A tyrosine on a helix, flanked by leucine and isoleucine side chains, is the most distinctive residue of the site examined here. The target is a carrier domain-containing protein from Myroides, possibly a single domain of it, and the binder is a nanobody.

Target sequence: MQLVRQLEKDFQLSVASDLIFNAQTAEELVVETQFFLEKVAVNTPAKFSSLLYRIDVAEADINNLQAGNLAEYLEQVTFLVLKREFQKVYIRNTL

Starting nanobody: QVQLQESGGGLVQPGGSLRLSCAASGTISDLDVMGWYRQAPGKERELVASIFPPGVTNYAESVEGRFTISRDNVKNTLYLQMNSLKPEDTAMYYCRDEFSGSWGQGTQVTVSS

Folding the sequences together gives this model.
């Protein structure tokens, strides 16, 4: 799945070179992406910042988030990450 | 490049309060995470609090409910409000710009019993 490979590339470059996604469904991908983002944000915020820049999440979208706690924040960031990664794959496939 | 300078440390009695400031100069990204760390003698530097854009916070369990991280984007300053201080909070406190990896020089907090 091209989306999973795009996510792996970006997470490997910013977080850990051996990081692997195992998701086989869209629902699993959402859950797995959020799991990795939570680990990174809590344990290594420097890598979280680097990852968001690498994925190229729009600053306006981040600044417009409304979340009362970290879990809500990361759930919304997960969808922004998946949206941007999907756009990268879509653009690559449409010349 | 980001340069960081902490201030506001000092000597305080148990149960007291201090407010640390971290003045930042240079370019800071809107996606940047800022953090406060501390290092007690003989221990590793540990993350105390983080603030994620646009303002979501996270705290170490040991300080939850007592410390508050905040950010003033107009003044380009990070704060740590420390209440109900305990002797185990004694440490050198550092601010960090997580994207650039920049550290301040540190400010000493000493809580004497």
């Amino acid at each position: 799945m091209q989306l999973v490979r795009q996510l792996e590339k970006d997470f490997q470059l910013s977080v850990a070179s051996d990081l692997i996604f195992n998701a086989q469904t869209a629902e699993e991908l959402v859950v797995e992406t959020q799991f990795f983002l939570e680990k990174v944000a809590v344990n290594t915020p420097a890598k979280f910042s680097s990852l968001l820049y690498r994925i190229d999440v729009a600053e306006a979208d981040i600044n417009n988030l409304q979340a009362g706690n970290l879990a809500e924040y990361l759930e919304q960031v997960t969808f922004l990450v998946l949206k941007r990664e999907f756009q990268k794959v879509y653009i690559r496939n449409t010349l | 490049q980001v340069q960081l300078q902490e201030s506001g440390g000092g000597l305080v009695q148990p149960g007291g309060s201090l407010r640390l400031s971290c003045a930042a100069s240079g370019t800071i990204s809107d996606l940047d995470v800022m953090g406060w760390y501390r290092q007690a003698p003989g221990k590793e530097r540990e993350l105390v609090a983080s603030i994620f854009p646009p303002g979501v916070t996270n705290y170490a369990e040991s300080v939850e409910g007592r410390f508050t991280i905040s950010r003033d984007n107009v003044k380009n300053t990070l704060y740590l409000q420390m209440n109900s201080l305990k002797p185990e909070d004694t440490a050198m406190y550092y601010c960090r710009d997580e994207f650039s990896g920049s550290w301040g020089q540190g400010t000493q907090v000493t809580v004497s019993s």

Numbering is sequential along each chain and follows no antibody scheme. All structures and outcomes are computed predictions of the interface, not measurements. Each variant is built from the running best and compared with it.

## Variant 1: N58L

Against the target, the N58L variant is predicted to perform far worse than the running best. Binder N58, in CDR2, rests against target L70. Leucine might seem a natural partner for another leucine, but the complex can no longer be modelled reliably, which leaves the cause unclear.

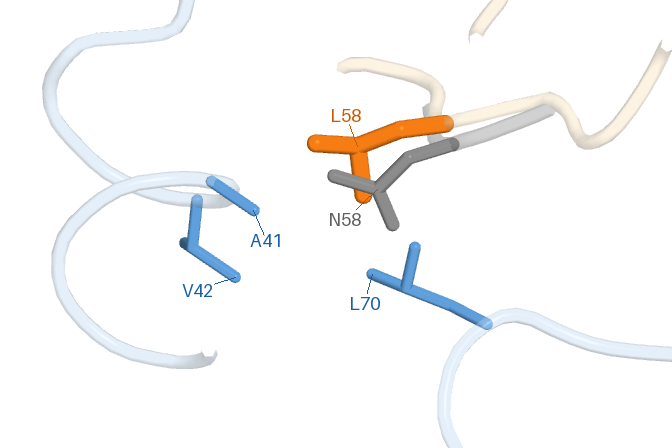
N58L near target A41, V42 and L70, with the old side chain in gray, the new one in orange and target residues in blue. These views use one predicted model apiece and draw its polar contacts as dashes; the text follows the consensus of the predictions, so the two can differ.

## Variant 2: V56G

When V56G is applied, modelled binding weakens sharply. Binder V56, in CDR2, lies against target L70 and Y73, and with glycine no dependable binding arrangement emerges. Removing the side chain probably uncovers this hydrophobic patch and may loosen the loop.

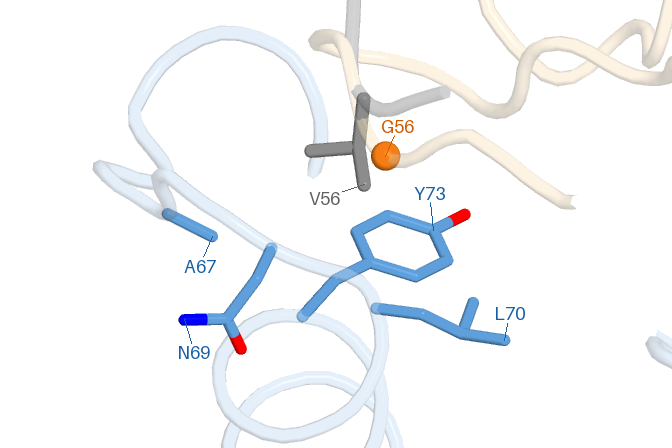
V56G with target A67, N69, L70 and Y73.

## Variant 3: E98K

In terms of predicted binding, E98K is a large step backward. Binder E98, in CDR3, touches target P45 and A46, whereas the lysine variant has no trustworthy placement. Both target residues are uncharged, so the original contacts do not explain why reversing the charge costs so much.

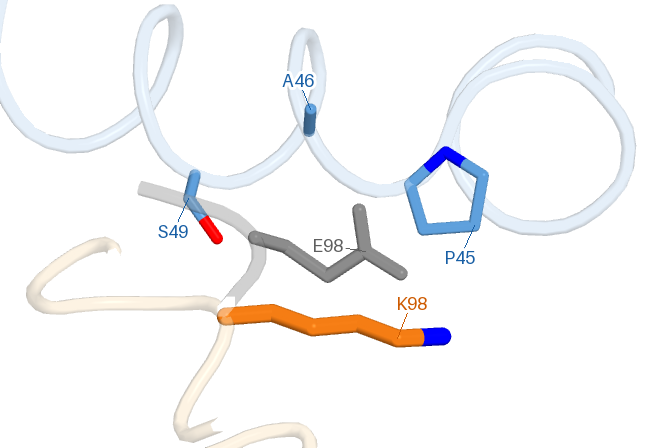
E98K with target P45, A46 and S49.

## Variant 4: N58Y and E98D

For N58Y with E98D, the computed verdict is strongly unfavorable. A bulky ring replaces the asparagine beside target L70, and a shorter acid replaces the glutamate beside target P45 and A46. The resulting complex is too uncertain to interpret, and either substitution could be responsible.

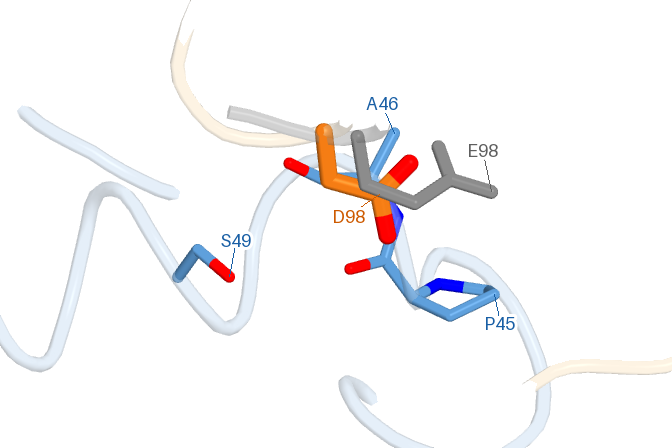
E98D with target P45, A46 and S49.

## Variant 5: E98G

The E98G variant is predicted to outperform the running best and is carried forward. Glycine gives up the packing on target P45 and A46 and only grazes target A46, S49 and S50. Elsewhere, binder D32 gains a hydrogen bond to target S49, binder V33 and S50 settle against target P45, and binder D30 leaves the like-charged target E59. The benefit seems to come from this resettling.

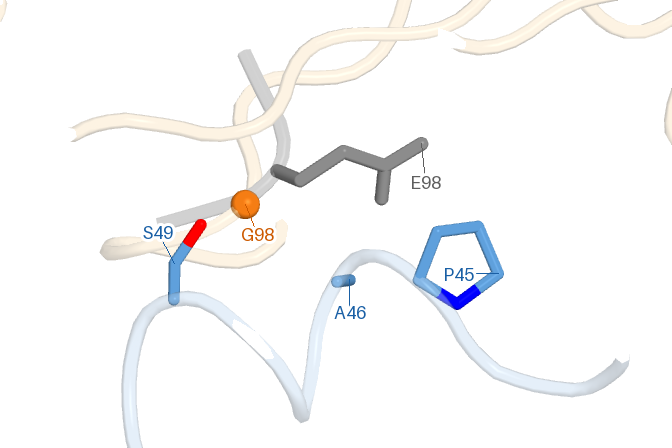
E98G with target P45, A46 and S49.

## Variant 6: P54K and G98L

When P54K and G98L are applied, binding is expected to weaken greatly. Binder P54, in CDR2, lies against target N63, while G98 scarcely meets the target. Lysine removes a backbone constraint and leucine adds bulk, but without a credible model of the complex their effects cannot be separated.

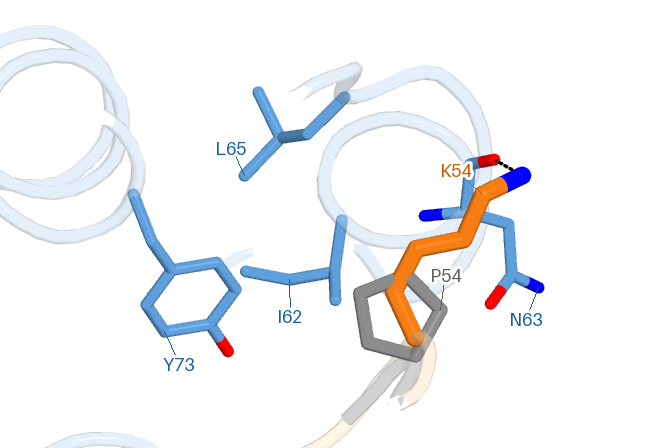
P54K with target I62, N63, L65 and Y73.

## Variant 7: L31P and F99L

In predicted binding, L31P with F99L is an improvement, and both are retained. In CDR1, proline keeps the leucine's contact with target I62 but drops that with target E59. In CDR3, L99 meets target S49 and Y53 as phenylalanine did. Proline may steady CDR1, although neither substitution is tested alone.

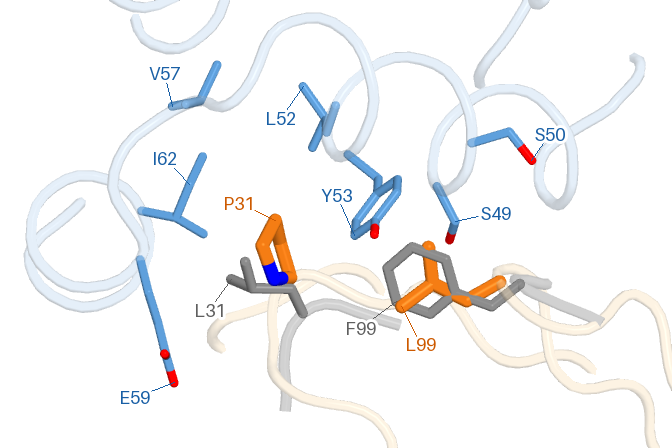
L31P and F99L with target S49, Y53, E59, I62 and neighboring residues.

## Variant 8: G98P

For G98P, the modelled verdict is highly unfavorable. Proline packs against target A46 and S49, which glycine only brushed. However, the hydrogen bond from binder D32 to target S49 disappears, binder P53 leaves target I62, and binder R96 leaves target A46. The rigid ring plausibly forces an unsuitable shape on CDR3.

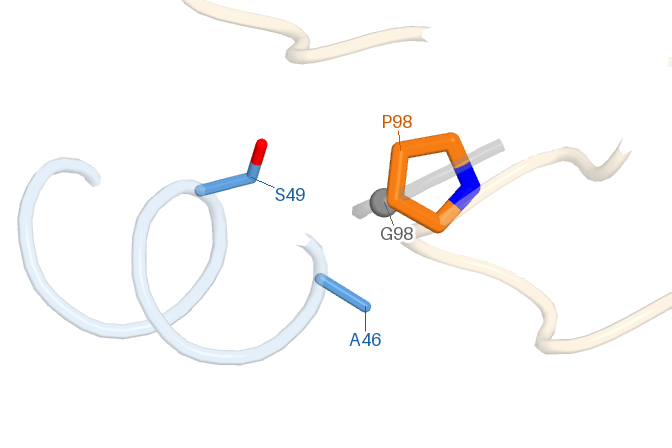
G98P with target A46 and S49.

## Variant 9: G98E

Against the target, the G98E variant is predicted to perform better than the running best, which it replaces. The restored glutamate again packs on target P45 and A46. Binder V33 and S50 release target P45, and V33 loses its backbone hydrogen bond to target S49. This reverses an earlier gain, suggesting that the preference at position 98 depends on the surrounding loops, which now carry P31 and L99.

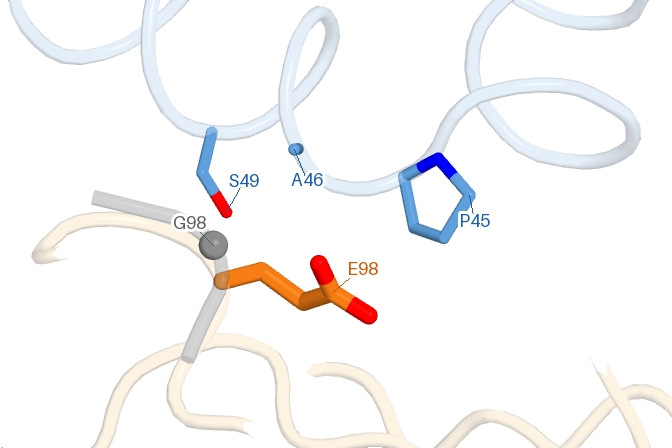
G98E with target P45, A46 and S49.

## Variant 10: P53L and V56I

With P53L and V56I applied, computed binding weakens markedly. Binder L53 keeps the proline's backbone hydrogen bond to target Y73, and I56 reaches target A67 and N69 as well as L70 and Y73. Binder P54, however, loses target N63. The larger side chains may displace CDR2, so that broader contact does not mean a better fit.

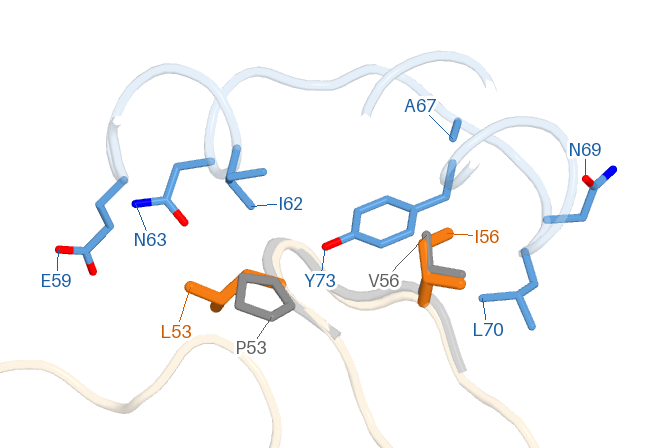
V56I and P53L with target I62, N63, A67, N69, L70 and Y73.

## Variant 11: D30W and L99F

In terms of predicted binding, D30W with L99F is a step forward, and the pair joins the running best. In CDR1, tryptophan removes an acid lying close to target E59 and spreads across target A58, E59 and I62. Binder F99 keeps target S49 and Y53, adding target S50 and a backbone hydrogen bond to target S49. Binder P31 now meets target S49, L52 and Y53, while binder V33 leaves target F48. Relieved repulsion and wider packing may both contribute.

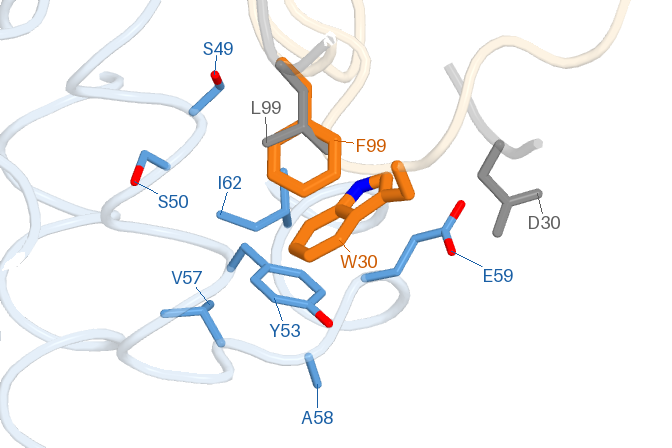
D30W and L99F with target S49, S50, Y53, A58, E59 and I62, the old binder overlaid on the new pose.

## Variant 12: W30Y and E98Y

For W30Y with E98Y, the predicted verdict is strongly unfavorable. Binder Y30 hydrogen-bonds to the backbone of target V57 and keeps target E59 and I62, but loses A58. Binder Y98 still touches target P45 and A46, without the hydrogen bond that glutamate now makes to the A46 backbone. Binder F99 also loses its hydrogen bond to target S49 and its contact with target S50. The cost may be shared between CDR1 and CDR3.

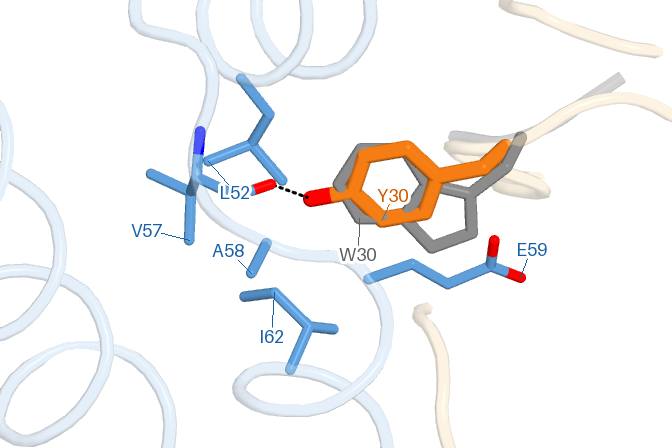
W30Y with target L52, V57, A58, E59 and I62.

## Variant 13: F52M and P53S

The variant carrying F52M and P53S is predicted to perform far worse than the running best. Binder F52, in CDR2, spans target A41, P45, F48, L70 and Y73, but methionine misses A41 and P45. Serine touches target Y73 while losing the proline's backbone hydrogen bond to it and the contact with target I62. Binder P54 also leaves target I62 and N63. New contacts, including a hydrogen bond from binder N58 to the backbone of target V42, apparently cannot offset the disturbed packing.

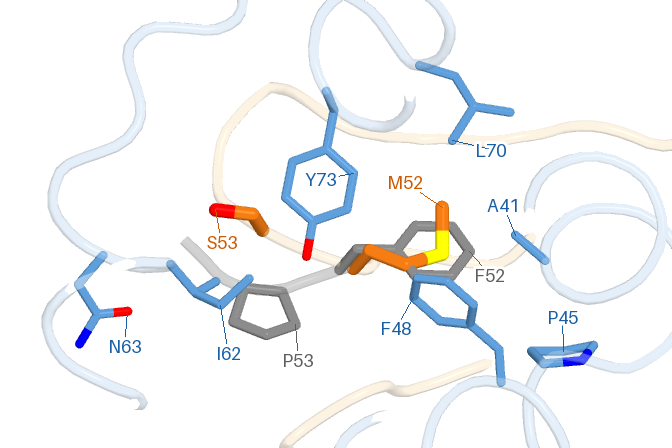
F52M and P53S with target A41, P45, F48, I62, L70 and Y73.

## Variant 14: W30S

When W30S is applied, binding is expected to weaken. Serine keeps only target E59, giving up A58 and I62, and binder P54 shifts from target I62 to L65. Since serine is also uncharged, this result suggests that tryptophan contributes through its broad surface, beyond simply replacing an acid.

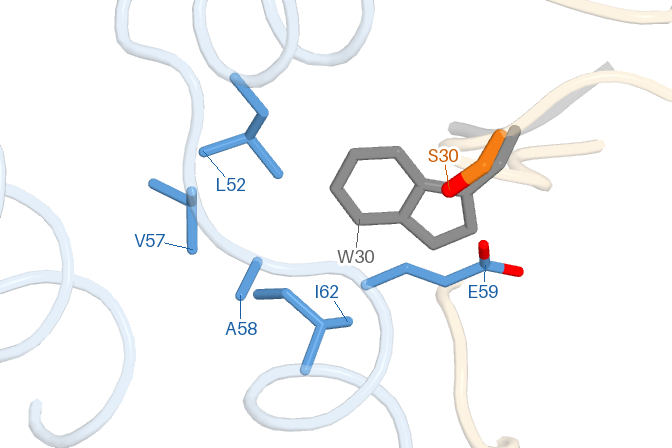
W30S with target L52, V57, A58, E59 and I62.

## Variant 15: T57H

In modelled binding, T57H is neither a clear gain nor a clear loss, and threonine stays. At this CDR2 position, both side chains only skim target L70, which probably explains the tolerance.

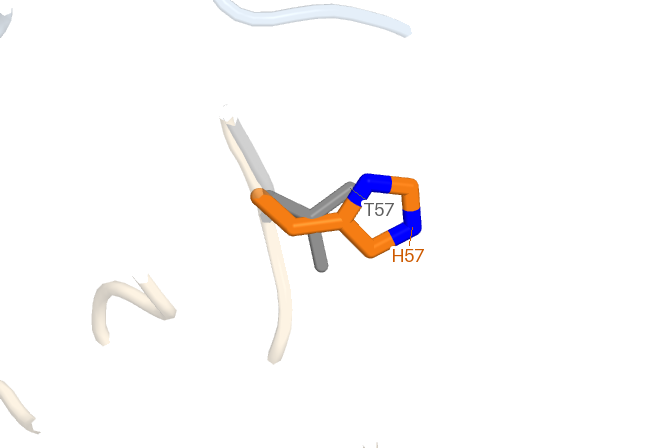
T57H, with no target residue close enough to be drawn.

## Variant 16: P31I

For P31I, the computed verdict is highly unfavorable. Isoleucine keeps target L52 and Y53 but trades packing on target S49 for a backbone hydrogen bond. Binder V33 makes the same trade and gains target P45, while binder F52 loses P45 and binder F99 loses its hydrogen bond to target S49. Proline may hold CDR1 in a shape that supports the other loops.

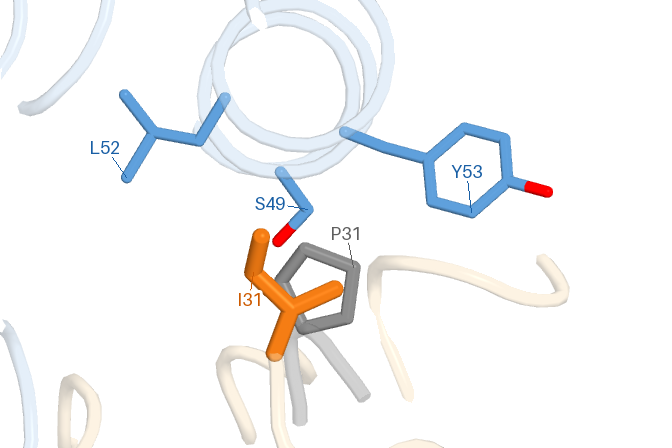
P31I with target S49, L52 and Y53.

## Variant 17: P54Y

Against the target, the P54Y variant is predicted to perform worse than the running best. Tyrosine keeps target N63, reaches L65, A67 and Y73, and hydrogen-bonds to the backbones of L65 and A67. Yet binder positions 53 and 54 both lose target I62, and binder F52 loses target P45. The added reach seems to come at the expense of how CDR2 sits.

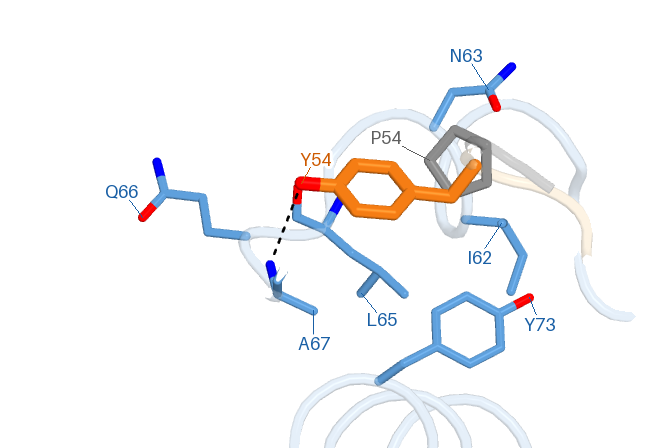
P54Y with target I62, N63, L65, A67 and Y73.

## Variant 18: P31F

When P31F is applied, predicted binding weakens sharply. Like isoleucine, phenylalanine keeps target L52 and Y53 and exchanges packing on target S49 for a backbone hydrogen bond. Binder V33 shifts as before, binder F52 again loses target P45, and binder P53 loses target I62. The repeated pattern suggests that hydrophobic bulk cannot stand in for proline's compact, constrained shape.

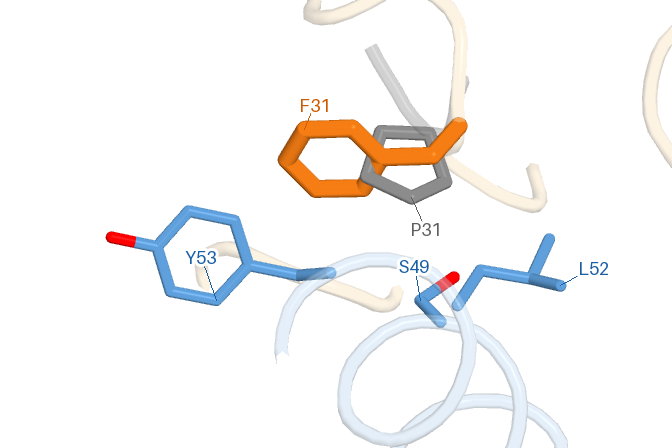
P31F with target S49, L52 and Y53.

## Variant 19: F52N and E98D

In terms of predicted binding, F52N with E98D is a major setback, and no reliable complex is obtained. Asparagine is a small, polar replacement for the ring that covers target A41, P45, F48, L70 and Y73. Aspartate may be too short to reach the backbone of target A46. Either could account for the loss.

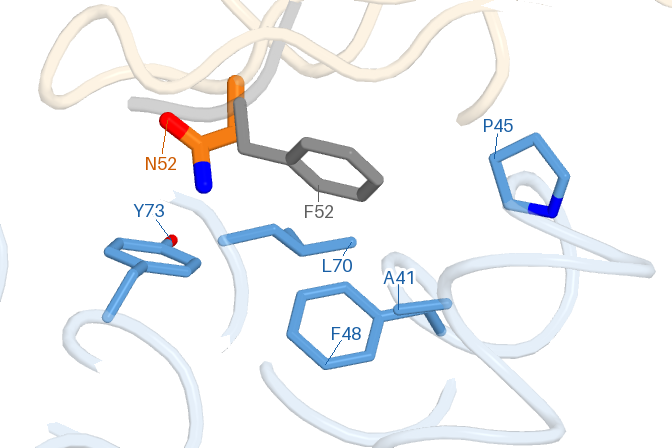
F52N with target A41, P45, F48, L70 and Y73, the variant overlaid on the earlier design's pose.

## The final design

The best design overall is variant 11: QVQLQESGGGLVQPGGSLRLSCAASGTISWPDVMGWYRQAPGKERELVASIFPPGVTNYAESVEGRFTISRDNVKNTLYLQMNSLKPEDTAMYYCRDEFSGSWGQGTQVTVSS

Its interface is modelled with confidence, and it is predicted to bind far better than the starting nanobody. Because positions 98 and 99 return to their original residues, it differs from the start only by D30W and L31P, both in CDR1.

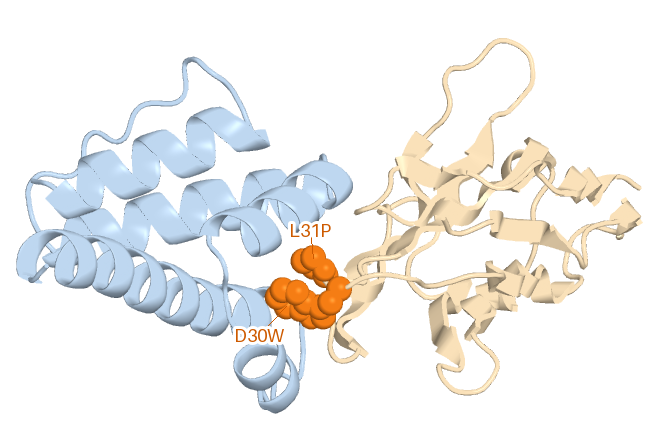
The final complex, with the target in pale blue, the binder in pale orange and the side chains that differ from the start as orange spheres.

## What the target wants

The predictions favor a broad aromatic side chain at binder position 30, with tryptophan covering target A58, E59 and I62, followed by proline at 31 against target S49, L52 and Y53. In CDR2, they favor F52 on the hydrophobic patch around target F48, L70 and Y73, P53 and P54 near target I62 and N63, and V56 and N58 beside target L70. The evidence for F52 and P53 comes only from paired substitutions. In CDR3, the best design places E98 against target P45 and A46 and F99 against target S49, S50 and Y53, each with a hydrogen bond involving backbone atoms. Binder position 57 tolerates histidine.

The predictions disfavor serine at binder position 30, larger hydrophobic residues in place of P31, tyrosine at 54, glycine at 56, leucine at 58, and lysine or proline at 98. An acid beside target E59 is probably also best avoided. More generally, they favor preserving the fit of all three loops over adding local contacts that unseat a neighbor.